Designing a nanobody against thioredoxin

The binder covers a loop-rich patch of a gammaproteobacterial thioredoxin, beside its active-site cysteines. All structures and outcomes here are computed, with binding judged by a model and never measured.

Target: MGIDGERYISGDNMKSLLKFEADWCGPCQQLKPIVKQHISDHPDVVLDTVNVDDPQRADLVVEHGVRAIPTLVLLEDGEVKARHQSTLPAPQLDVFVSQ

Starting nanobody: QVQLQESGGGLVQAGGSLRLSCAASGISIRGNVLAWYRQTPGKQRERIAIIFPDNGTDYVDSVKGRFTISRDDAKNTMYLQMNSLIPEDTAVYYCNLRAAGIYMAEFFWGRGTQVTVSS

Co-folded model of the target and the binder:
Amino acid sequence: MGIDGERYISGDNMKSLLKFEADWCGPCQQLKPIVKQHISDHPDVVLDTVNVDDPQRADLVVEHGVRAIPTLVLLEDGEVKARHQSTLPAPQLDVFVSQ
Amino acid sequence: QVQLQESGGGLVQAGGSLRLSCAASGISIRGNVLAWYRQTPGKQRERIAIIFPDNGTDYVDSVKGRFTISRDDAKNTMYLQMNSLIPEDTAVYYCNLRAAGIYMAEFFWGRGTQVTVSS
């Protein structure tokens, strides 16, 4: 079944970064440019920004047990690999996403 | 230890009024964002009103003009004045505090108080 198909791979792991935030959150505003720069430097990472006050995204907030913002959730192929609560500087974001 | 305690819920006839209170202990509400949520069985909690440290407020359309959120930082208490109540306002009402920090805002919740509006 696709022995030759396995030799041509269209993609590896799909990394996604969920960022839970709110407009009123000062630390969220601090994290915004840091994440923006990281995504610019790593186009293989997909960013999904989730406003915790958006009723259409409330199920994600519950699913990921968000109790503080900002909260980052690293997903690889749909599986949670790591979680981080708080803003953080760029070097720490690089380490977090590289997992 | 942070605790939030709601009070003022109960049974009221349509058209009536209630005033909910949320007393905080273990943390000052000064400088923090506060909100009221409500939840009916089988639905997600809905944020219906929010108040900021500068006393700015926002409301969902379904309560705008009827409900007023307020804060008394000296008494460490938040309020929700609910006027012109309708049966659709029947829910458990929760207070929420977003504790401002340098690195994050942490959420704290009260246990909830039942409001029942009969026709």

Numbering runs sequentially along each chain, without antibody conventions. Residues belong to the binder unless marked as the target's. Each round mutates the incumbent, the best design so far, and is compared with it.

1. What do P53S in CDR2 and Y103Q in CDR3 do? Prediction: binding is stronger, and both mutations carry forward. Position 53 has no steady target contact either way. Gln103 keeps Tyr103's hydrogen bond to target Thr87, which joins the backbones and needs no particular side chain. Framework Gln44 now packs on target Asp59 and hydrogen-bonds to its backbone, but neither mutation can be credited alone.

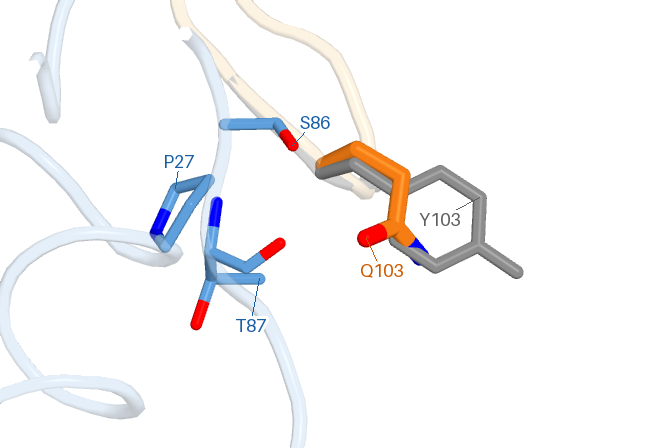
Y103Q near target Pro27, Ser86 and Thr87, with the old side chain gray, the new one orange and target residues blue. Only one of the repeated predictions is pictured each time, with dashes for its possible hydrogen bonds; a bond that most other predictions lack is treated as absent in the text.

2. How do F52I in CDR2 and E106D in CDR3 fare? Prediction: computed binding goes down. Phe52 packs against target Trp24, whereas Ile52 finds no steady contact, so an aromatic ring may matter here. Asp106, like Glu106, only grazes target Arg67 and Ala68. Phe107 gains packing on target Val52, while Gln44 loses its hydrogen bond.

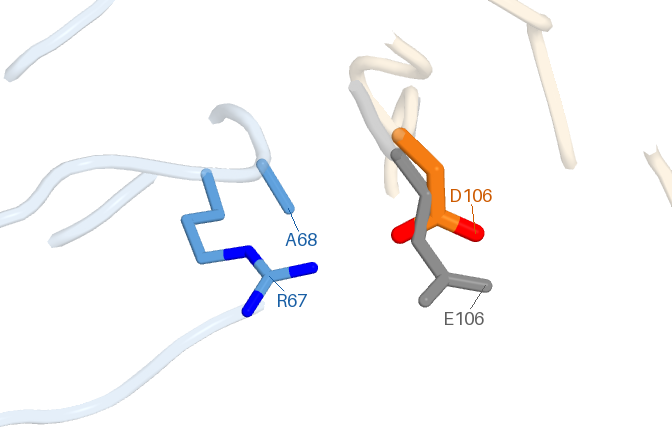
E106D beside target Arg67 and Ala68.

3. What follows from Q103Y and M104L in CDR3? Prediction: binding is much weaker. Tyr103 keeps the backbone bond and adds packing on target Thr87, but Gln44's hydrogen bond goes. Met104 lies against target Ala68, Gln85 and Ser86, while Leu104 reaches only Ser86. Branched leucine may fit this surface less well than flexible methionine.

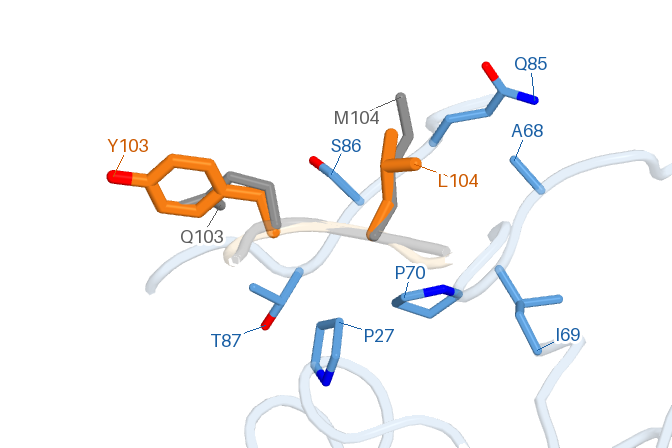
M104L and Q103Y with target Ala68, Gln85, Ser86 and Thr87.

4. What about Q103H with F107D, also in CDR3? Prediction: the pair is very harmful. The model cannot place this variant reliably, so its contacts are unknown. In the incumbent, Phe107 packs on target Arg67 and Ile69 and bonds backbone to backbone with that arginine. A small, charged aspartate plausibly cannot replace the ring, though His103 may contribute.

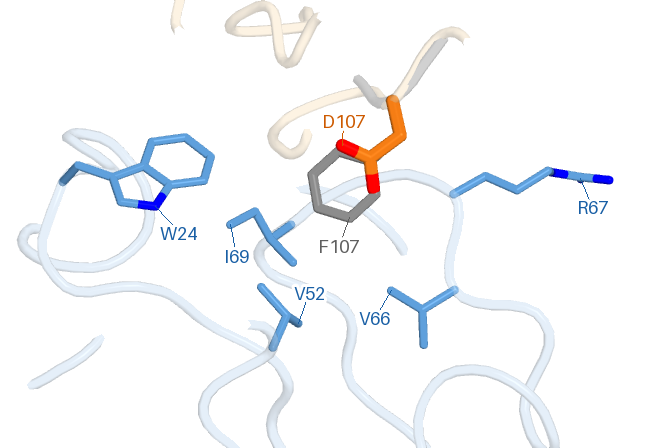
F107D, laid onto the earlier design's pose, near target Trp24, Arg67 and Ile69.

5. How does F52G combine with G101A in CDR3? Prediction: the variant is inferior by the score. Glycine has no side chain to replace Phe52's packing on target Trp24, echoing round 2. Position 101 only brushes target Pro27 before and after, and Met104 loses contact with target Ala68.

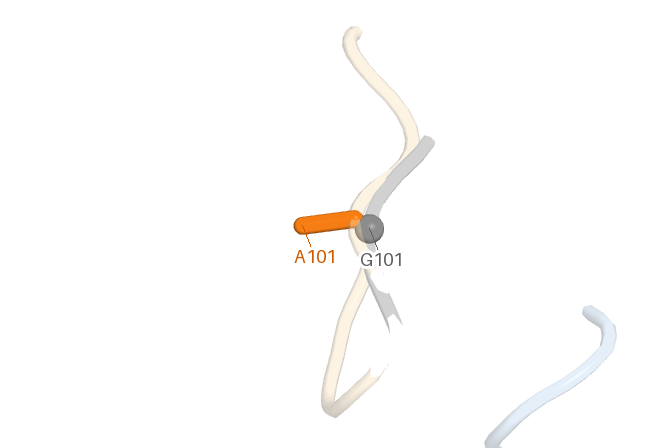
G101A, with no target residue close enough to be drawn.

6. What happens when Q103Y accompanies M104K? Prediction: binding is weaker. Tyr103 again packs on target Thr87, and Gln44 loses its hydrogen bond. Lys104 keeps target Ser86 but gives up target Ala68 and Gln85. Only position 104 differs from round 3, so lysine is better tolerated than leucine here, although their similar contacts do not show why.

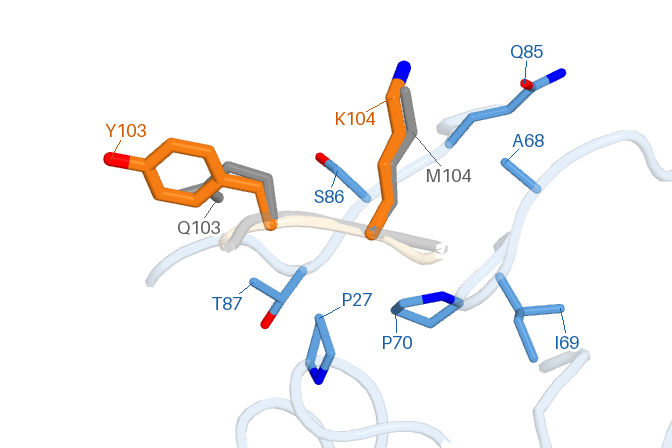
M104K and Q103Y with target Ala68, Gln85, Ser86 and Thr87.

7. What comes of R98Y and G101W in CDR3? Prediction: the pair weakens binding. Arg98 both packs on target Trp24 and forms a salt bridge with target Asp53. Neutral tyrosine keeps only the packing, a likely cost. Trp101 hardly touches target Pro27 despite its bulk. Framework Arg47 gains packing on target Asp53, and Met104 loses target Gln85.

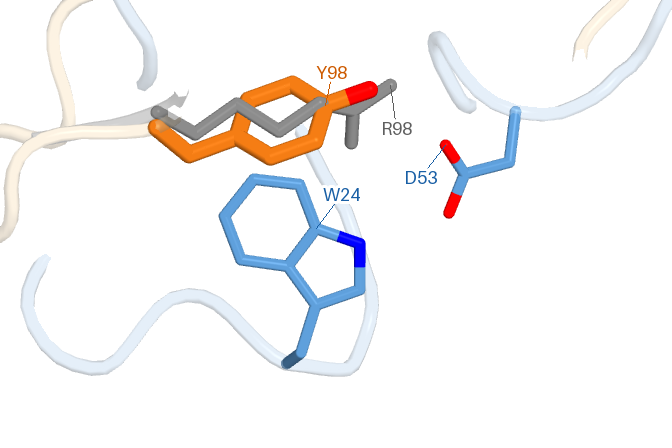
R98Y beside target Trp24 and Asp53.

8. And R98Y together with F107W? Prediction: computed binding goes down sharply. The salt bridge from position 98 disappears again, and Gln44 leaves target Asp59. Trp107 preserves phenylalanine's contacts and spreads onto target Val52, Val66 and Ala68. Broader contact evidently does not ensure a better score, though tryptophan's own effect is not isolated.

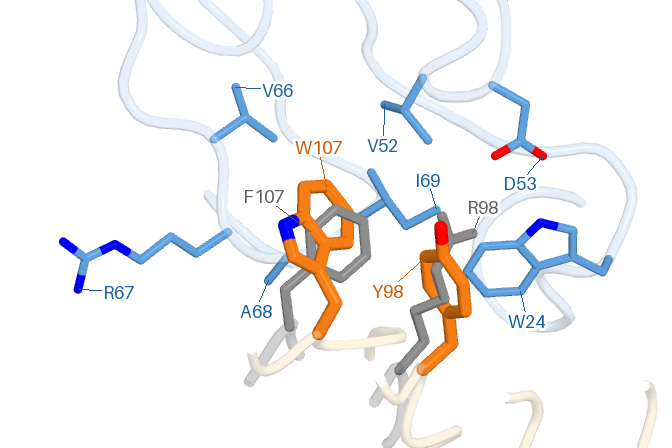
F107W and R98Y with target Trp24, Asp53, Arg67 and Ile69.

9. What is the effect of R98L and E106L? Prediction: binding is far weaker. Leu98 packs on target Trp24 but cannot pair with target Asp53, which instead gains a hydrogen bond from Tyr37. Leu106 settles against target Ala68, while Met104 loses that contact and Ala105 loses target Trp24. The missing charge at 98 is again a plausible cause.

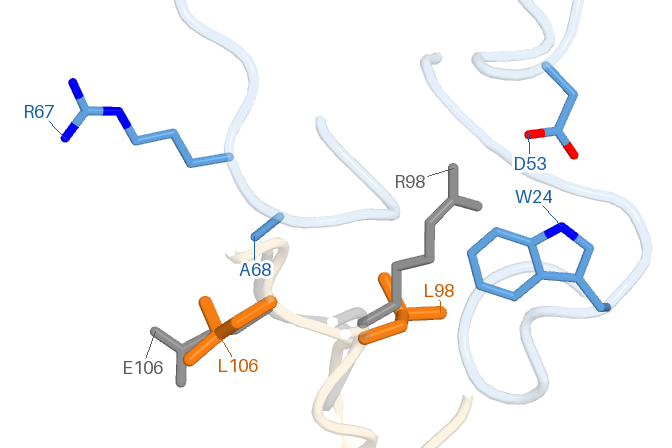
R98L and E106L with target Trp24, Asp53, Arg67 and Ala68.

10. How do L34M in CDR1 and A100E in CDR3 perform? Prediction: the pair is helpful and joins the incumbent. Neither Leu34 nor Met34 touches the target steadily. Nor does Ala100, but the longer Glu100 hydrogen-bonds to the backbone of target Gly26 and packs on target Pro27. That reach may explain the gain, although Met34 could act indirectly.

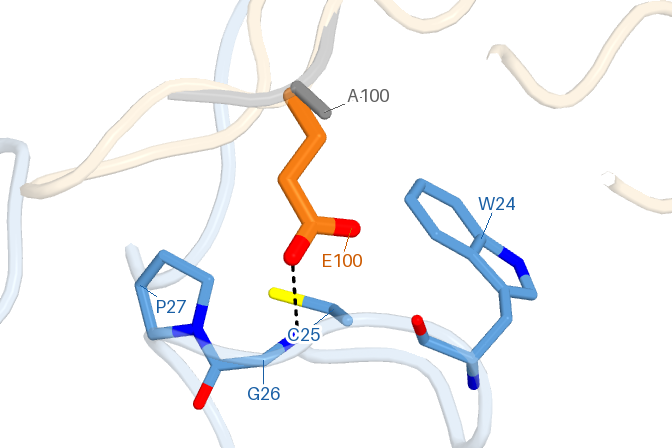
A100E near target Trp24, Cys25, Gly26 and Pro27.

11. What do I50L in CDR2 and E100K bring? Prediction: the variant is superior by the score and becomes the incumbent. Ile50 only skims target Asp53, whereas Leu50 packs against it, perhaps because it branches farther from the backbone. Lys100 gives up glutamate's contacts and merely grazes target Trp24, and Arg47 loses its salt bridge to target Asp53. The contacts only partly explain this gain.

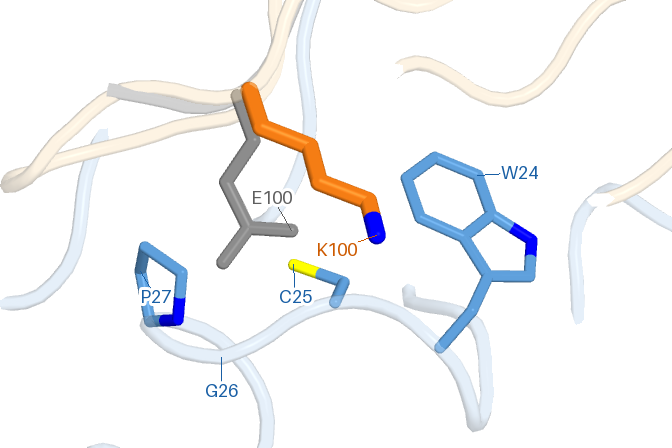
E100K near target Trp24, Cys25, Gly26 and Pro27.

12. What results from L50I with K100L? Prediction: the pair greatly weakens binding. Ile50 loses leucine's packing on target Asp53, while Leu100 packs on target Trp24. Arg47 trades a hydrogen bond to the target Asp53 backbone for the salt bridge, Val33 leaves target Trp24, and Gln44 leaves target Val62. The new hydrophobic contact apparently cannot offset these shifts.

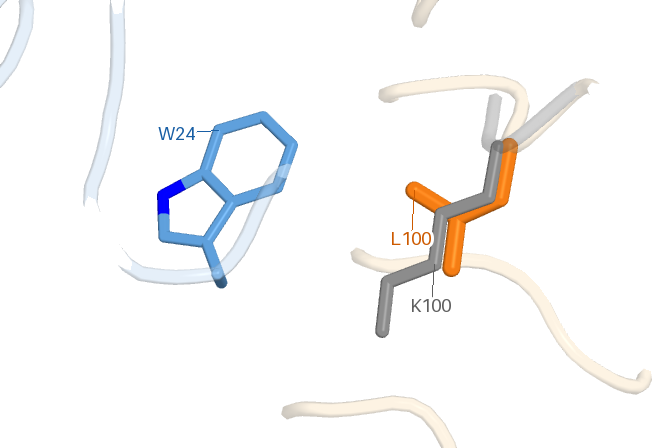
K100L beside target Trp24.

13. How do V33F in CDR1 and L50F compare with the incumbent? Prediction: they are far inferior by the score. Phe33 packs on target Trp24 as valine does, but Phe52 loses that contact, possibly through crowding. Phe50 has no steady hold on target Asp53. Arg47's salt bridge returns as in round 12, so it alone is no sign of improvement.

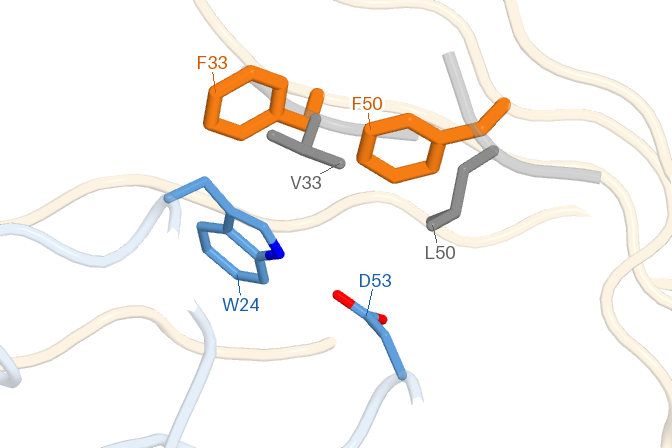
V33F and L50F with target Trp24 and Asp53.

14. What do R98I and K100I do? Prediction: binding is much weaker. Both isoleucines pack on target Trp24, but Val33 no longer does, and position 98 loses its salt bridge to target Asp53. Arg47 regains its own, seemingly a poor substitute. Removing two positive charges near an aspartate may cost more than the hydrophobic packing returns.

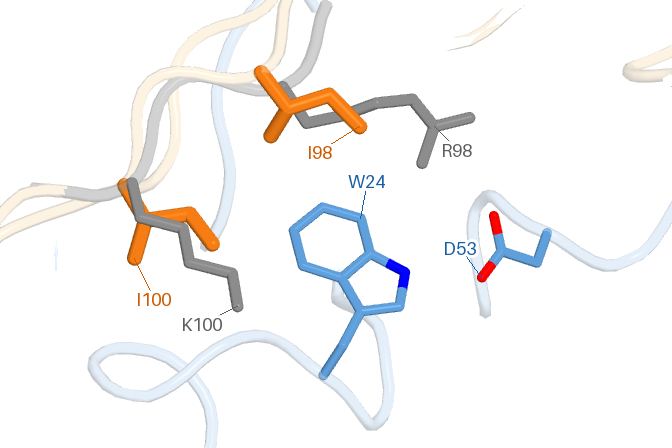
R98I and K100I with target Trp24 and Asp53.

15. How does L50K fare alongside M104Q? Prediction: the pair is strongly harmful. Despite its opposite charge, Lys50 makes no steady contact with target Asp53, where leucine packs. Polar Gln104 retains only target Ser86, like the other replacements for methionine. Val33 also loses target Trp24. Lost packing at either mutated site could be responsible.

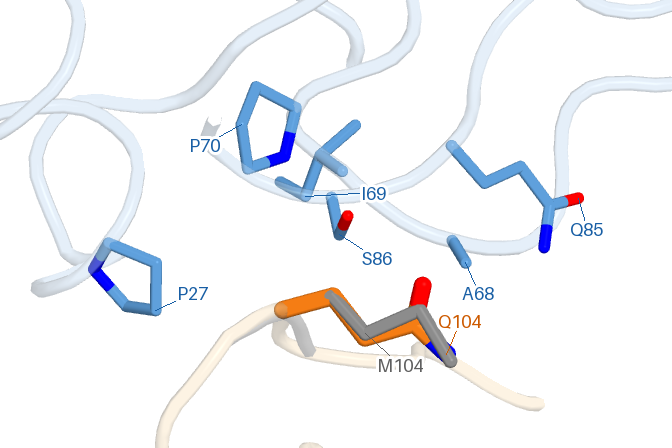
M104Q near target Ala68, Gln85 and Ser86.

16. What follows from V33I and F107S? Prediction: computed binding drops steeply. No dependable pose emerges, so new contacts cannot be read. Ile33 slightly enlarges a residue resting on target Trp24, while Ser107 removes the ring that lies against target Arg67 and Ile69. The parallel with round 4 points toward the lost ring, without proving it.

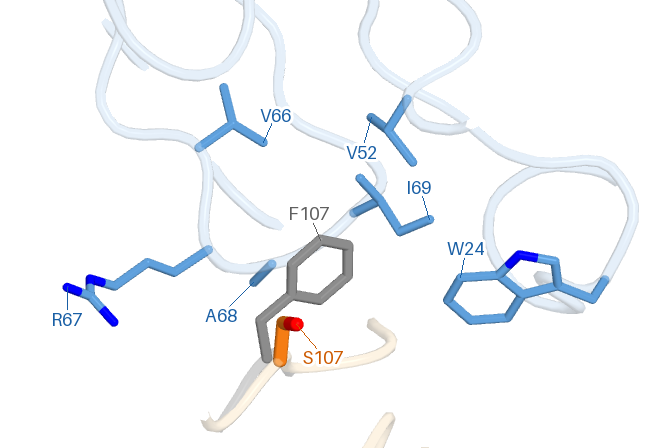
F107S, with target Trp24, Arg67 and Ile69.

The best design overall comes from round 11 and carries L34M, I50L, P53S, A100K and Y103Q. Its predicted binding is far stronger than the starting nanobody's, and its interface is modelled confidently.

Final nanobody: QVQLQESGGGLVQAGGSLRLSCAASGISIRGNVMAWYRQTPGKQRERIALIFSDNGTDYVDSVKGRFTISRDDAKNTMYLQMNSLIPEDTAVYYCNLRAKGIQMAEFFWGRGTQVTVSS

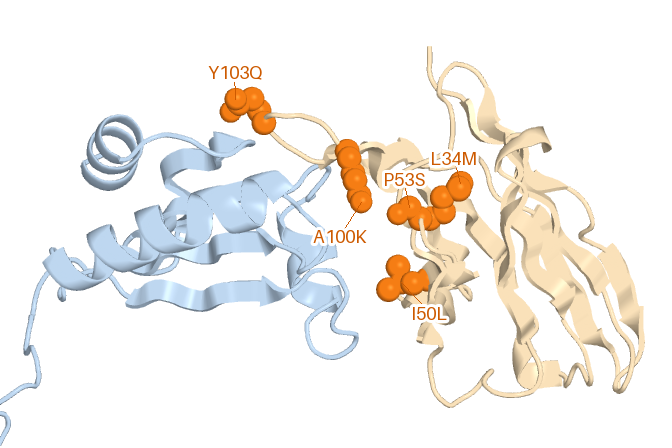
The final complex, with the target pale blue, the binder pale orange and side chains that differ from the start as orange spheres.

What does this target want? Since mutations come in pairs, individual preferences are inferred. The predictions favor surrounding target Trp24 with compact Val33, aromatic Phe52, Ala105 and Arg98. At target Asp53, they favor Arg98's positive charge and Leu50's packing. CDR3 lies along the target through backbone hydrogen bonds from Gln103 to target Thr87, Ala105 to target Ile69 and Phe107 to target Arg67. Flexible Met104 covers target Ala68, Gln85 and Ser86, while Phe107 supplies a ring against target Arg67 and Ile69. Framework Gln44 and Arg47 add contacts with target Asp59, Val62 and Asp53.

The predictions also lean toward a long, charged side chain at 100. They argue against neutralizing Arg98, replacing Met104 or Leu50, removing the ring at 52, or putting a small polar residue at 107. Extra hydrophobic contact is not expected to help when it displaces interactions already in place.